The target is an archaeal ribosome-associated protein of the HPF/RaiA family. The site runs from a loop near its N-terminus, through a short strand and another loop, onto a helix.

Target sequence: MSGGTPKTKPEHIQFVGVSELSPEDQESVSKITTEHYDKIKRSVHNLTNLTVHVKTYQQDGNRKKYSMHVRVDTPTKQQFVSTNSDDWELPKALHKAFEDIMNQIHHKLHTDVSRPS

The binder is a nanobody (VHH) with this starting sequence: QLQLVETGGGLVKPGGSLRLSCVVSGFTSSYLILAWVRQAPGKELEWVSSIKWGSDTAYYEDSVKGRFTISTDNAKNTLYLQMSSLKPEDTAVYYCARSLVPRGPYLSNFLHWGQGTQVTVSS

In silico complex, binder last:
Amino acid sequence: MSGGTPKTKPEHIQFVGVSELSPEDQESVSKITTEHYDKIKRSVHNLTNLTVHVKTYQQDGNRKKYSMHVRVDTPTKQQFVSTNSDDWELPKALHKAFEDIMNQIHHKLHTDVSRPS
Amino acid sequence: QLQLVETGGGLVKPGGSLRLSCVVSGFTSSYLILAWVRQAPGKELEWVSSIKWGSDTAYYEDSVKGRFTISTDNAKNTLYLQMSSLKPEDTAVYYCARSLVPRGPYLSNFLHWGQGTQVTVSS
């Protein structure tokens, strides 16, 4: 296995499709994602990666619609994926995606608490 | 548009101190995360420290905790990295960068970069 000295393990949040957004939307993505990252980390106790992929579509002239693909990976190979969060407002699409993720996590935790390990 | 200009690098002996500055211009947002990122010769980029502009909450890579202090000065529009107890392994080009997250190793999370300033720690 790797023999390299590990650096500090910072938060592993990866963004795709964000550099092309407006400065305001970039701030929203950063703020909303960082806030949810902390909640997710507490809920799953350990998280190896959070990926936020913003897809931007131009429809009806220059009006933009946003679609979010959010994935949470854990060390136990559990994954939580949200892919159906669309909205004309980026913050709303992103909140929908994270709400979906949190609902999946809470469902899994409820099931795990009902079965002592 | 956001511009970042680093100064303050130089040659310093082991155990010495140095303060890096990054003058920040062209931002209008109250939500700005800035970071110091370094690259030693032949090595990958390494996140060093981050702070949200105007915040007291700072984050540090483990190897620099207790030796480096990141801070902002709103009156001068400047980000600082105060480095103390410098070691030869701190030798690197130091970059000031805007980050999408408080801490993170991914290059895609750093949207704006300065030109860098060289820090050399040598006898």

Residues are numbered sequentially along each chain, not by an antibody scheme. All structures here are models, and the changes in binding are computed estimates that no experiment has tested. Each mutant is compared with the parent sequence, meaning the best design up to that point.

## Mutant 1: Pro105Ile

Q: Pro105, in the binder's CDR3 loop, rests against target Pro10. What does Pro105Ile do?

A: It is predicted to boost binding and enters the parent sequence. Ile105 still meets Pro10, while binder Arg103, Tyr106 and Ser108 gain hydrogen bonds to target Glu11, His12 and the Phe15 backbone, respectively. Removing proline's ring may let the loop settle more favorably while keeping a nonpolar contact.

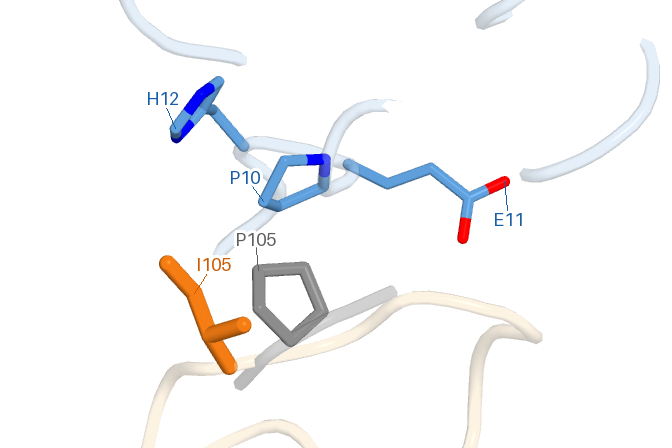
Pro105Ile near target Pro10, Glu11 and His12, with the old side chain gray, the new one orange and target residues blue. Each close-up shows one of several predicted models, with close polar atoms joined by dashes; the description keeps to bonds found in a majority of the models.

## Mutant 2: Ile105Tyr

Q: The binder's new Ile105 sits on target Pro10. How does the larger side chain of Ile105Tyr fare?

A: Computed binding goes down, so isoleucine stays. The tyrosine spreads across target Thr8, Lys9 and Pro10, but binder Ser108 loses target Phe15, and binder Pro102 loses target Glu11. The bulky ring probably gains its contacts by displacing other parts of CDR3.

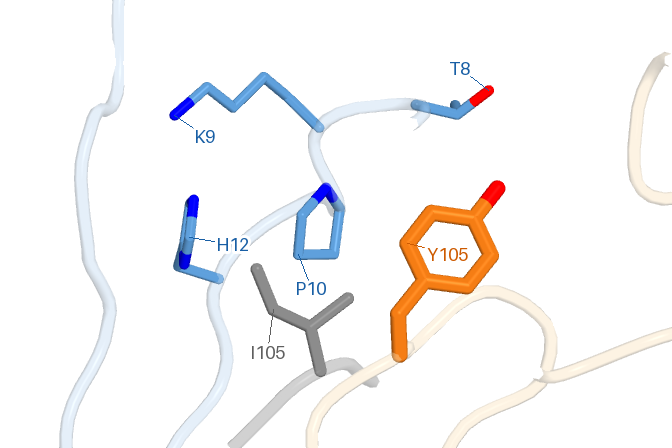
Ile105Tyr beside target Thr8, Lys9, Pro10 and His12.

## Mutant 3: Ser29Gly and Leu34Met

Q: In CDR1, Ser29 hydrogen-bonds to target Glu27, and Leu34 has no lasting target contact. What follows from Ser29Gly with Leu34Met?

A: This is a better predicted binder, and both mutations are carried forward. Gly29 only grazes Glu27 and Met34 stays off the target, but the backbones of binder Ser30 and Tyr31 now hydrogen-bond to Glu27. Glycine's flexibility may help the loop face the carboxylate, though neither mutation is tested alone.

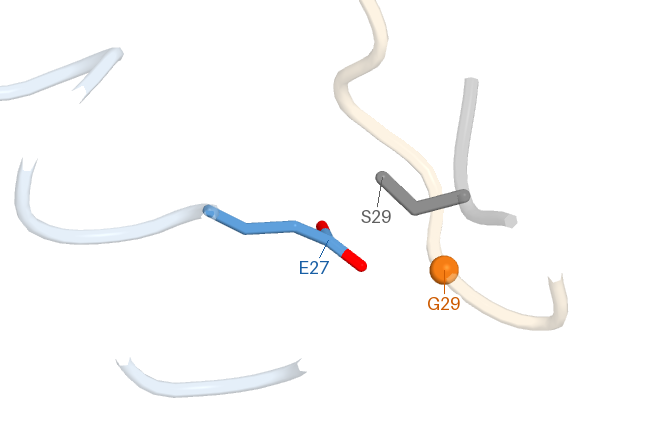
Ser29Gly next to target Glu27.

## Mutant 4: Tyr31Lys and Arg103Tyr

Q: CDR1's Tyr31 lies against Glu27, Ser30 and Lys31 of the target helix. CDR3's Arg103 touches target Thr8 and Pro10 and holds Glu11 through a salt bridge and backbone hydrogen bonds. What happens with Tyr31Lys plus Arg103Tyr?

A: Predicted binding is greatly reduced, and the parent sequence stands. The binder cannot be placed reliably, so its new contacts are unknown. Putting a positive charge near target Lys31 and removing the one paired with Glu11 could both contribute.

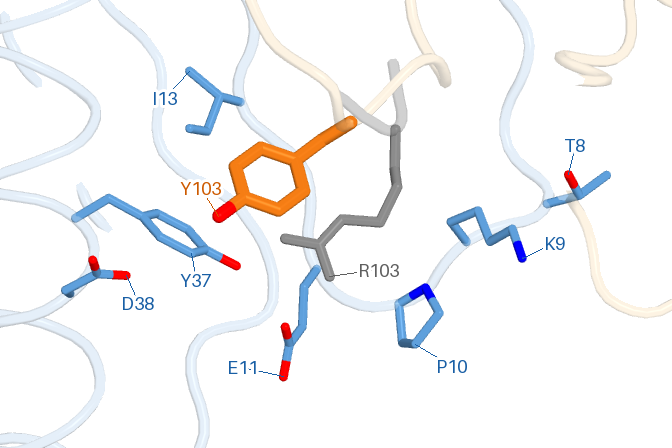
Arg103Tyr with target residues including Thr8, Pro10 and Glu11.

## Mutant 5: Tyr31Asp

Q: Binder Tyr31 contacts both acidic Glu27 and basic Lys31 on the target. What is the effect of Tyr31Asp alone?

A: The mutation is predicted to diminish binding and is dropped. Asp31 forms a salt bridge with Lys31 but also sits near the negative charge of Glu27. Repulsion and the loss of aromatic packing likely outweigh the new ion pair.

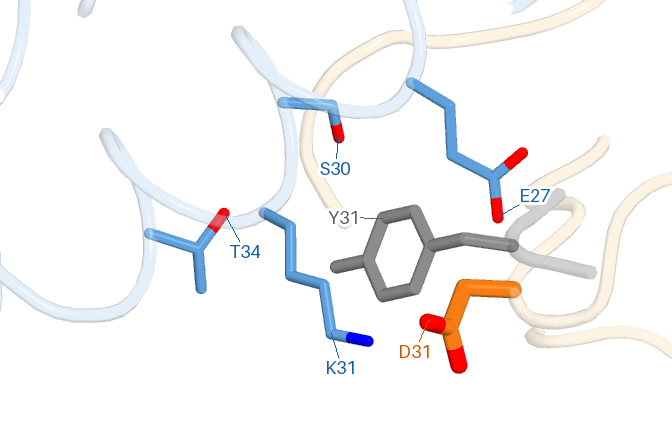
Tyr31Asp beside target Glu27, Ser30, Lys31 and Thr34.

## Mutant 6: Leu111Tyr

Q: Leu111 in CDR3 nestles against target Ser19 and Gln26. How does Leu111Tyr compare?

A: It is a much poorer predicted binder, so leucine is retained. Tyr111 touches target Val18 and Ser19 and hydrogen-bonds to the Ser19 backbone, but no longer meets Gln26. The long, flat side chain may fit this junction of loop and helix too badly for a hydrogen bond to compensate.

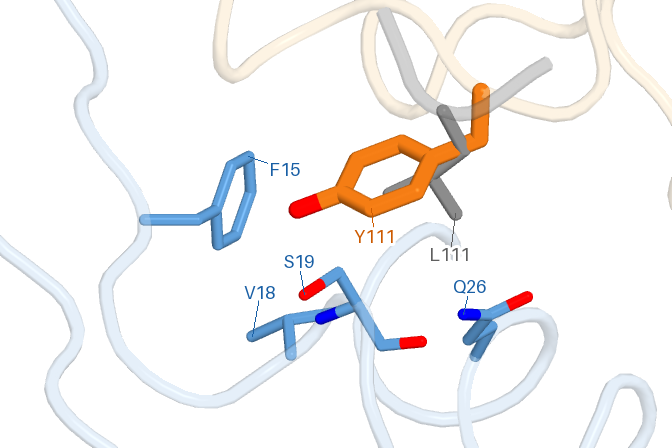
Leu111Tyr among target Phe15, Val18, Ser19 and Gln26.

## Mutant 7: Tyr59Phe

Q: Tyr59 in CDR2 leans on target Thr8. What comes of removing its hydroxyl with Tyr59Phe?

A: Predicted binding is essentially unchanged, and the parent sequence keeps tyrosine. Phe59 makes the same contact with Thr8, suggesting that the hydroxyl adds little.

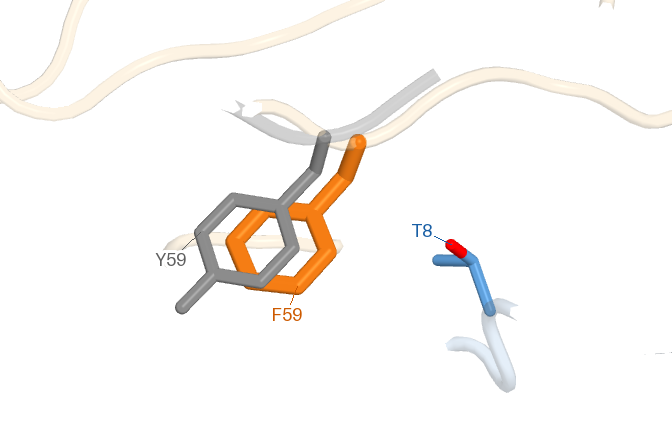
Tyr59Phe next to target Thr8.

## Mutant 8: Arg103Asn and Asn109Leu

Q: In CDR3, Arg103 pairs with target Glu11, and Asn109 hydrogen-bonds to the backbone of target Ile13. What do Arg103Asn and Asn109Leu do together?

A: Computed binding goes down sharply, and neither is kept. Asn103 retains backbone pairing with Glu11 and touches target Tyr37, but the salt bridge is gone. Leu109 lies against target Ile13 and Phe15 with a side chain that cannot hydrogen-bond. The added packing seems a poor exchange for these polar links, although each mutation's share is unknown.

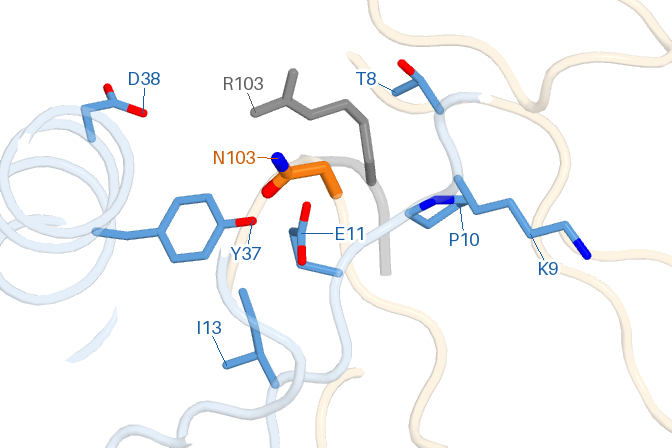
Arg103Asn with target residues including Pro10, Glu11 and Tyr37.

## Mutant 9: Tyr59Lys and Ser108Glu

Q: Binder Tyr59 touches target Thr8, while CDR3's Ser108 sits against target Phe15 and hydrogen-bonds to its backbone. What results from Tyr59Lys with Ser108Glu?

A: The pair gives a poorer predicted binder and is set aside. Lys59 has no stable contact, and Glu108 bonds to target His12 instead of Phe15. Binder Arg103 also loses its backbone pairing with target Glu11. Glutamate may be too long for serine's place by the strand, but losing the ring at position 59 could matter too.

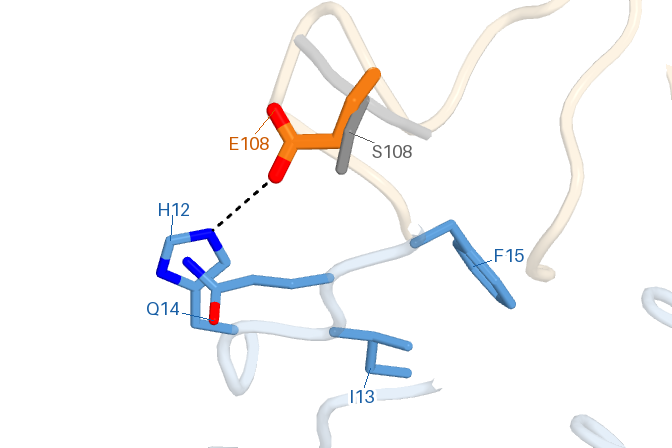
Ser108Glu alongside target His12, Ile13, Gln14 and Phe15.

## Mutant 10: Leu100Thr

Q: CDR3's Leu100 lies among target Phe15, Val18 and Ser30, and its backbone hydrogen-bonds to that serine. What does Leu100Thr change?

A: Predicted binding is strongly reduced, and leucine stays. Thr100 preserves the hydrogen bond and the Phe15 contact but loses the packing against Val18 and Ser30. A shorter, more polar side chain probably leaves this largely hydrophobic patch underfilled.

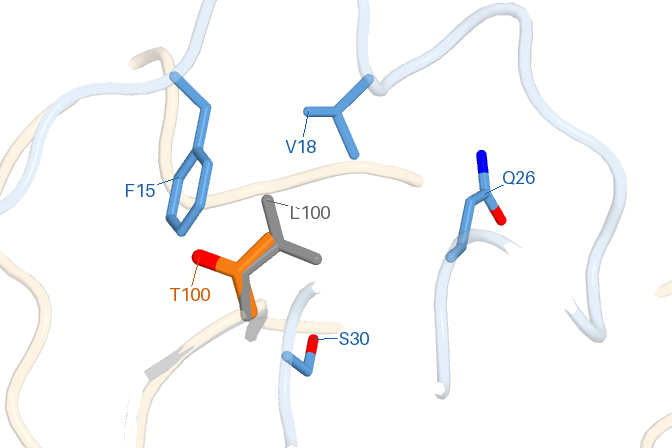
Leu100Thr among target Phe15, Val18, Gln26 and Ser30.

## Mutant 11: Tyr31His and Leu100His

Q: Binder Tyr31 covers part of the target helix, and binder Leu100 reaches target Phe15 and Val18. How does Tyr31His with Leu100His fare?

A: The combination is predicted to diminish binding severely and is discarded. No dependable model of the complex emerges, so contacts cannot explain the result. A polar ring may be a poor substitute for Leu100, as threonine is, but the change at position 31 may also contribute.

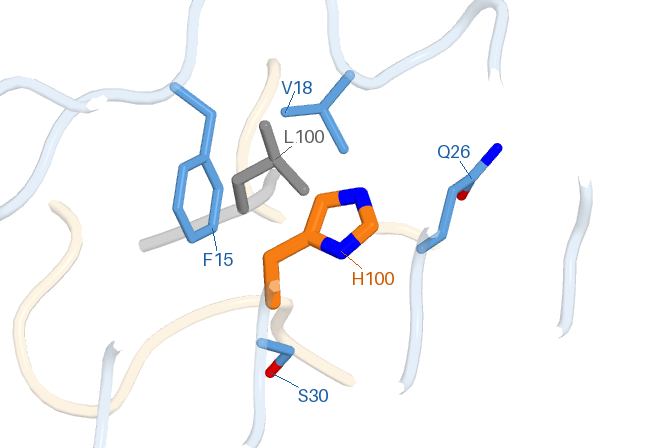
Leu100His with target Phe15, Val18, Gln26 and Ser30.

## Mutant 12: His112Glu

Q: His112, at the end of CDR3, only brushes target Gln26. What is the effect of His112Glu?

A: Computed binding stays about level, and the mutation is not adopted. Glu112 makes no persistent target contact, and the light touch it replaces apparently contributes little in this parent sequence.

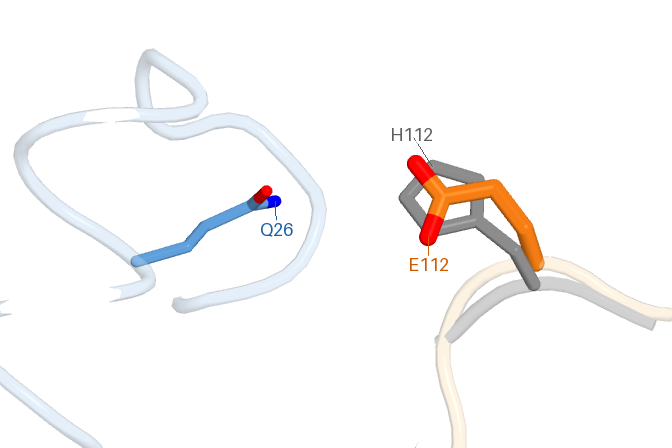
His112Glu near target Gln26.

## Mutant 13: Pro102Asp and Ser108Asn

Q: In CDR3, Pro102 contacts target Glu11 and Thr34, and Ser108 bonds to the backbone of target Phe15. What happens with Pro102Asp plus Ser108Asn?

A: This mutant is a far poorer predicted binder, so the parent sequence remains. Asp102 scarcely reaches Thr34, Asn108 comes away from the target, and the binder shifts, costing its Arg103 the backbone pairing with Glu11. An acid near Glu11, lost proline rigidity or extra bulk at position 108 could each be responsible.

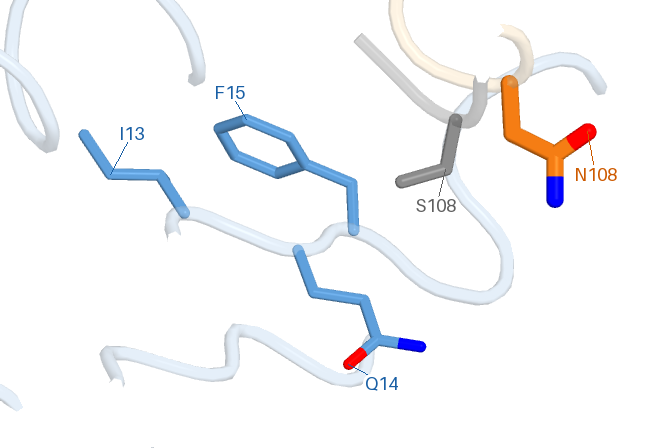
Ser108Asn beside target Ile13, Gln14 and Phe15.

## Mutant 14: Arg98Tyr

Q: Arg98, at the base of CDR3, hydrogen-bonds to Gln26 on the target helix. What does Arg98Tyr do?

A: Predicted binding is improved, and Tyr98 joins the parent sequence. It rests against Gln26 in place of the hydrogen bond, and binder Val101 gains contact with target Glu11. A rigid ring may offer the glutamine a better surface than a flexible, charged arginine does.

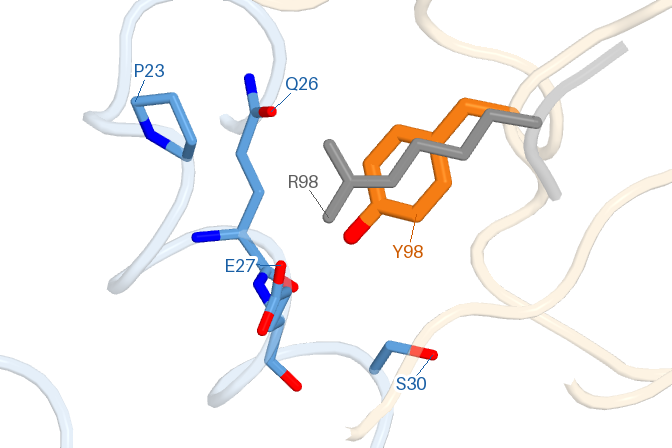
Arg98Tyr near target Pro23, Gln26, Glu27 and Ser30.

## Mutant 15: Phe27Lys and Tyr106Asp

Q: CDR1's Phe27 grazes target Glu27. CDR3's Tyr106 lies along target His12, Ile13 and Gln14, hydrogen-bonding to the histidine. What follows from Phe27Lys with Tyr106Asp?

A: Computed binding goes down, and both mutations are dropped. Lys27 has no regular target partner, and Asp106 only skims Ile13 and Gln14. Lost aromatic cover over the strand is a plausible cause, though replacing Phe27 might also unsettle CDR1.

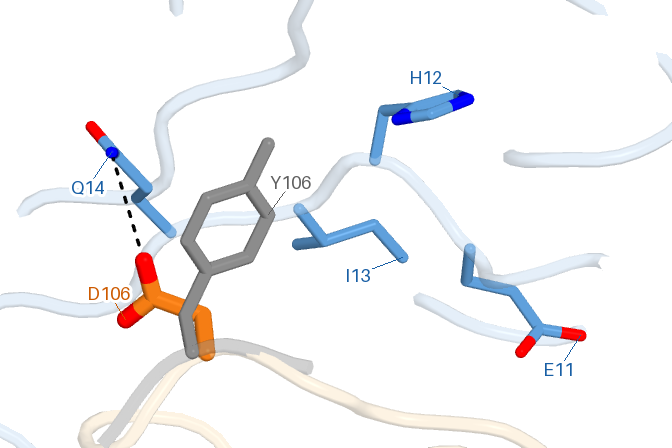
Tyr106Asp alongside target Glu11, His12, Ile13 and Gln14.

## Mutant 16: Ser99Ala and Ser108Arg

Q: In CDR3, Ser99 lightly touches target Ser30, while Ser108 engages target Phe15. How does Ser99Ala with Ser108Arg compare?

A: Predicted binding is much reduced, so both serines stay. Ala99 remains a marginal contact, and Arg108 leaves Phe15 to hydrogen-bond to target Gln14. Binder Tyr98 loses target Gln26, and binder Arg103 loses its salt bridge. The long arginine may push CDR3 out of place, but its effect is not isolated.

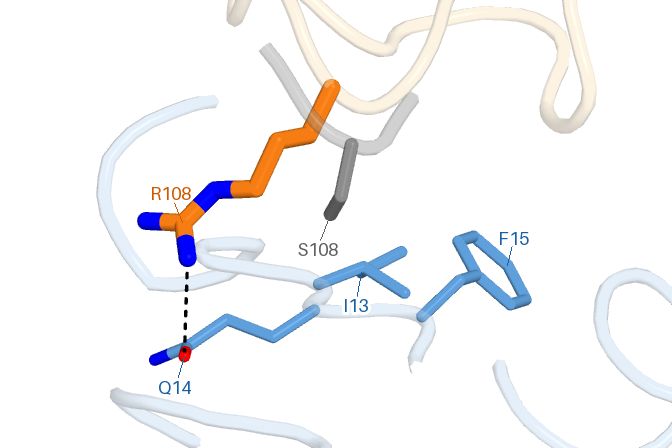
Ser108Arg beside target Ile13, Gln14 and Phe15.

## Mutant 17: Gly54Asn

Q: Gly54 in CDR2 has no consistent contact with the target. What comes of Gly54Asn?

A: Predicted binding is about the same, and glycine is retained. Asn54 does not engage the target either, which probably explains the lack of effect.

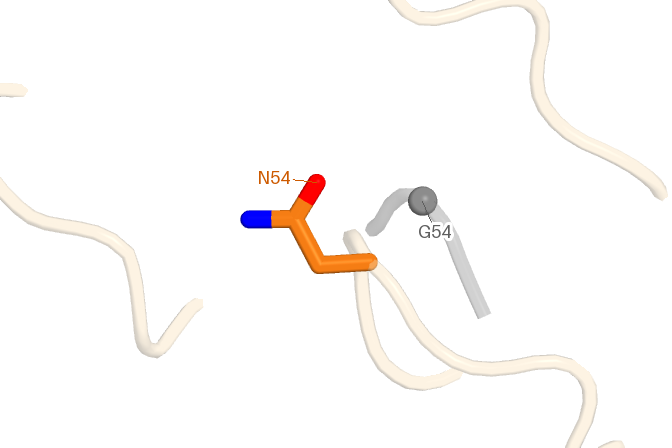
Gly54Asn, with no target residue close enough to be drawn.

## The final design

The best design combines Ser29Gly, Leu34Met, Arg98Tyr and Pro105Ile. It is a far better predicted binder than the starting nanobody, and its interface is modeled with confidence.

Final sequence: QLQLVETGGGLVKPGGSLRLSCVVSGFTGSYLIMAWVRQAPGKELEWVSSIKWGSDTAYYEDSVKGRFTISTDNAKNTLYLQMSSLKPEDTAVYYCAYSLVPRGIYLSNFLHWGQGTQVTVSS

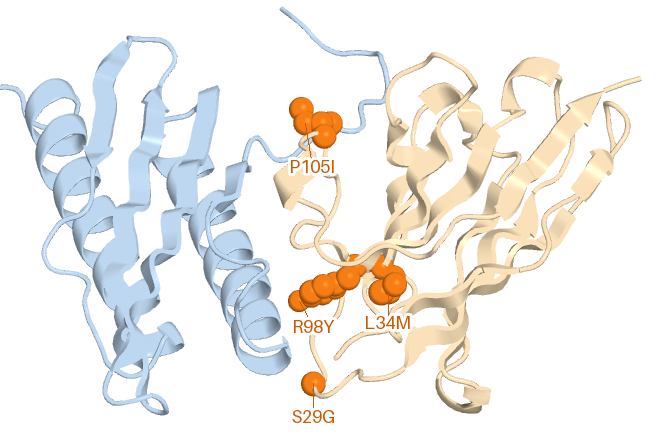
The whole final complex, with the target pale blue, the binder pale orange and side chains that differ from the start as orange spheres.

## What this target wants

The predictions favor an interface carried mainly by CDR3, with aliphatic side chains at its packing positions. Binder Leu100 covers target Phe15 and Val18, binder Val101 meets target Ile13 and Phe15, binder Ile105 rests on target Pro10, and binder Leu111 spans target Ser19 and Gln26. Tyrosines suit binder positions 31 and 98 against the helix and, on less direct evidence, 106 along the strand.

The favored designs also keep binder Arg103 paired with target Glu11, the small polar Ser108 and Asn109 bonded to the target strand's backbone, Pro102 against target Thr34, and the CDR1 backbone around Gly29 bonded to target Glu27. Support for these comes from paired mutations, so their individual weights are uncertain.

The models argue against tyrosine at binder positions 105 and 111, polar replacements for Leu100, a charge at 31 and probably larger side chains at 108. Gly54Asn, Tyr59Phe and His112Glu make little computed difference. A new hydrogen bond or salt bridge tends not to improve predicted binding when it costs existing packing.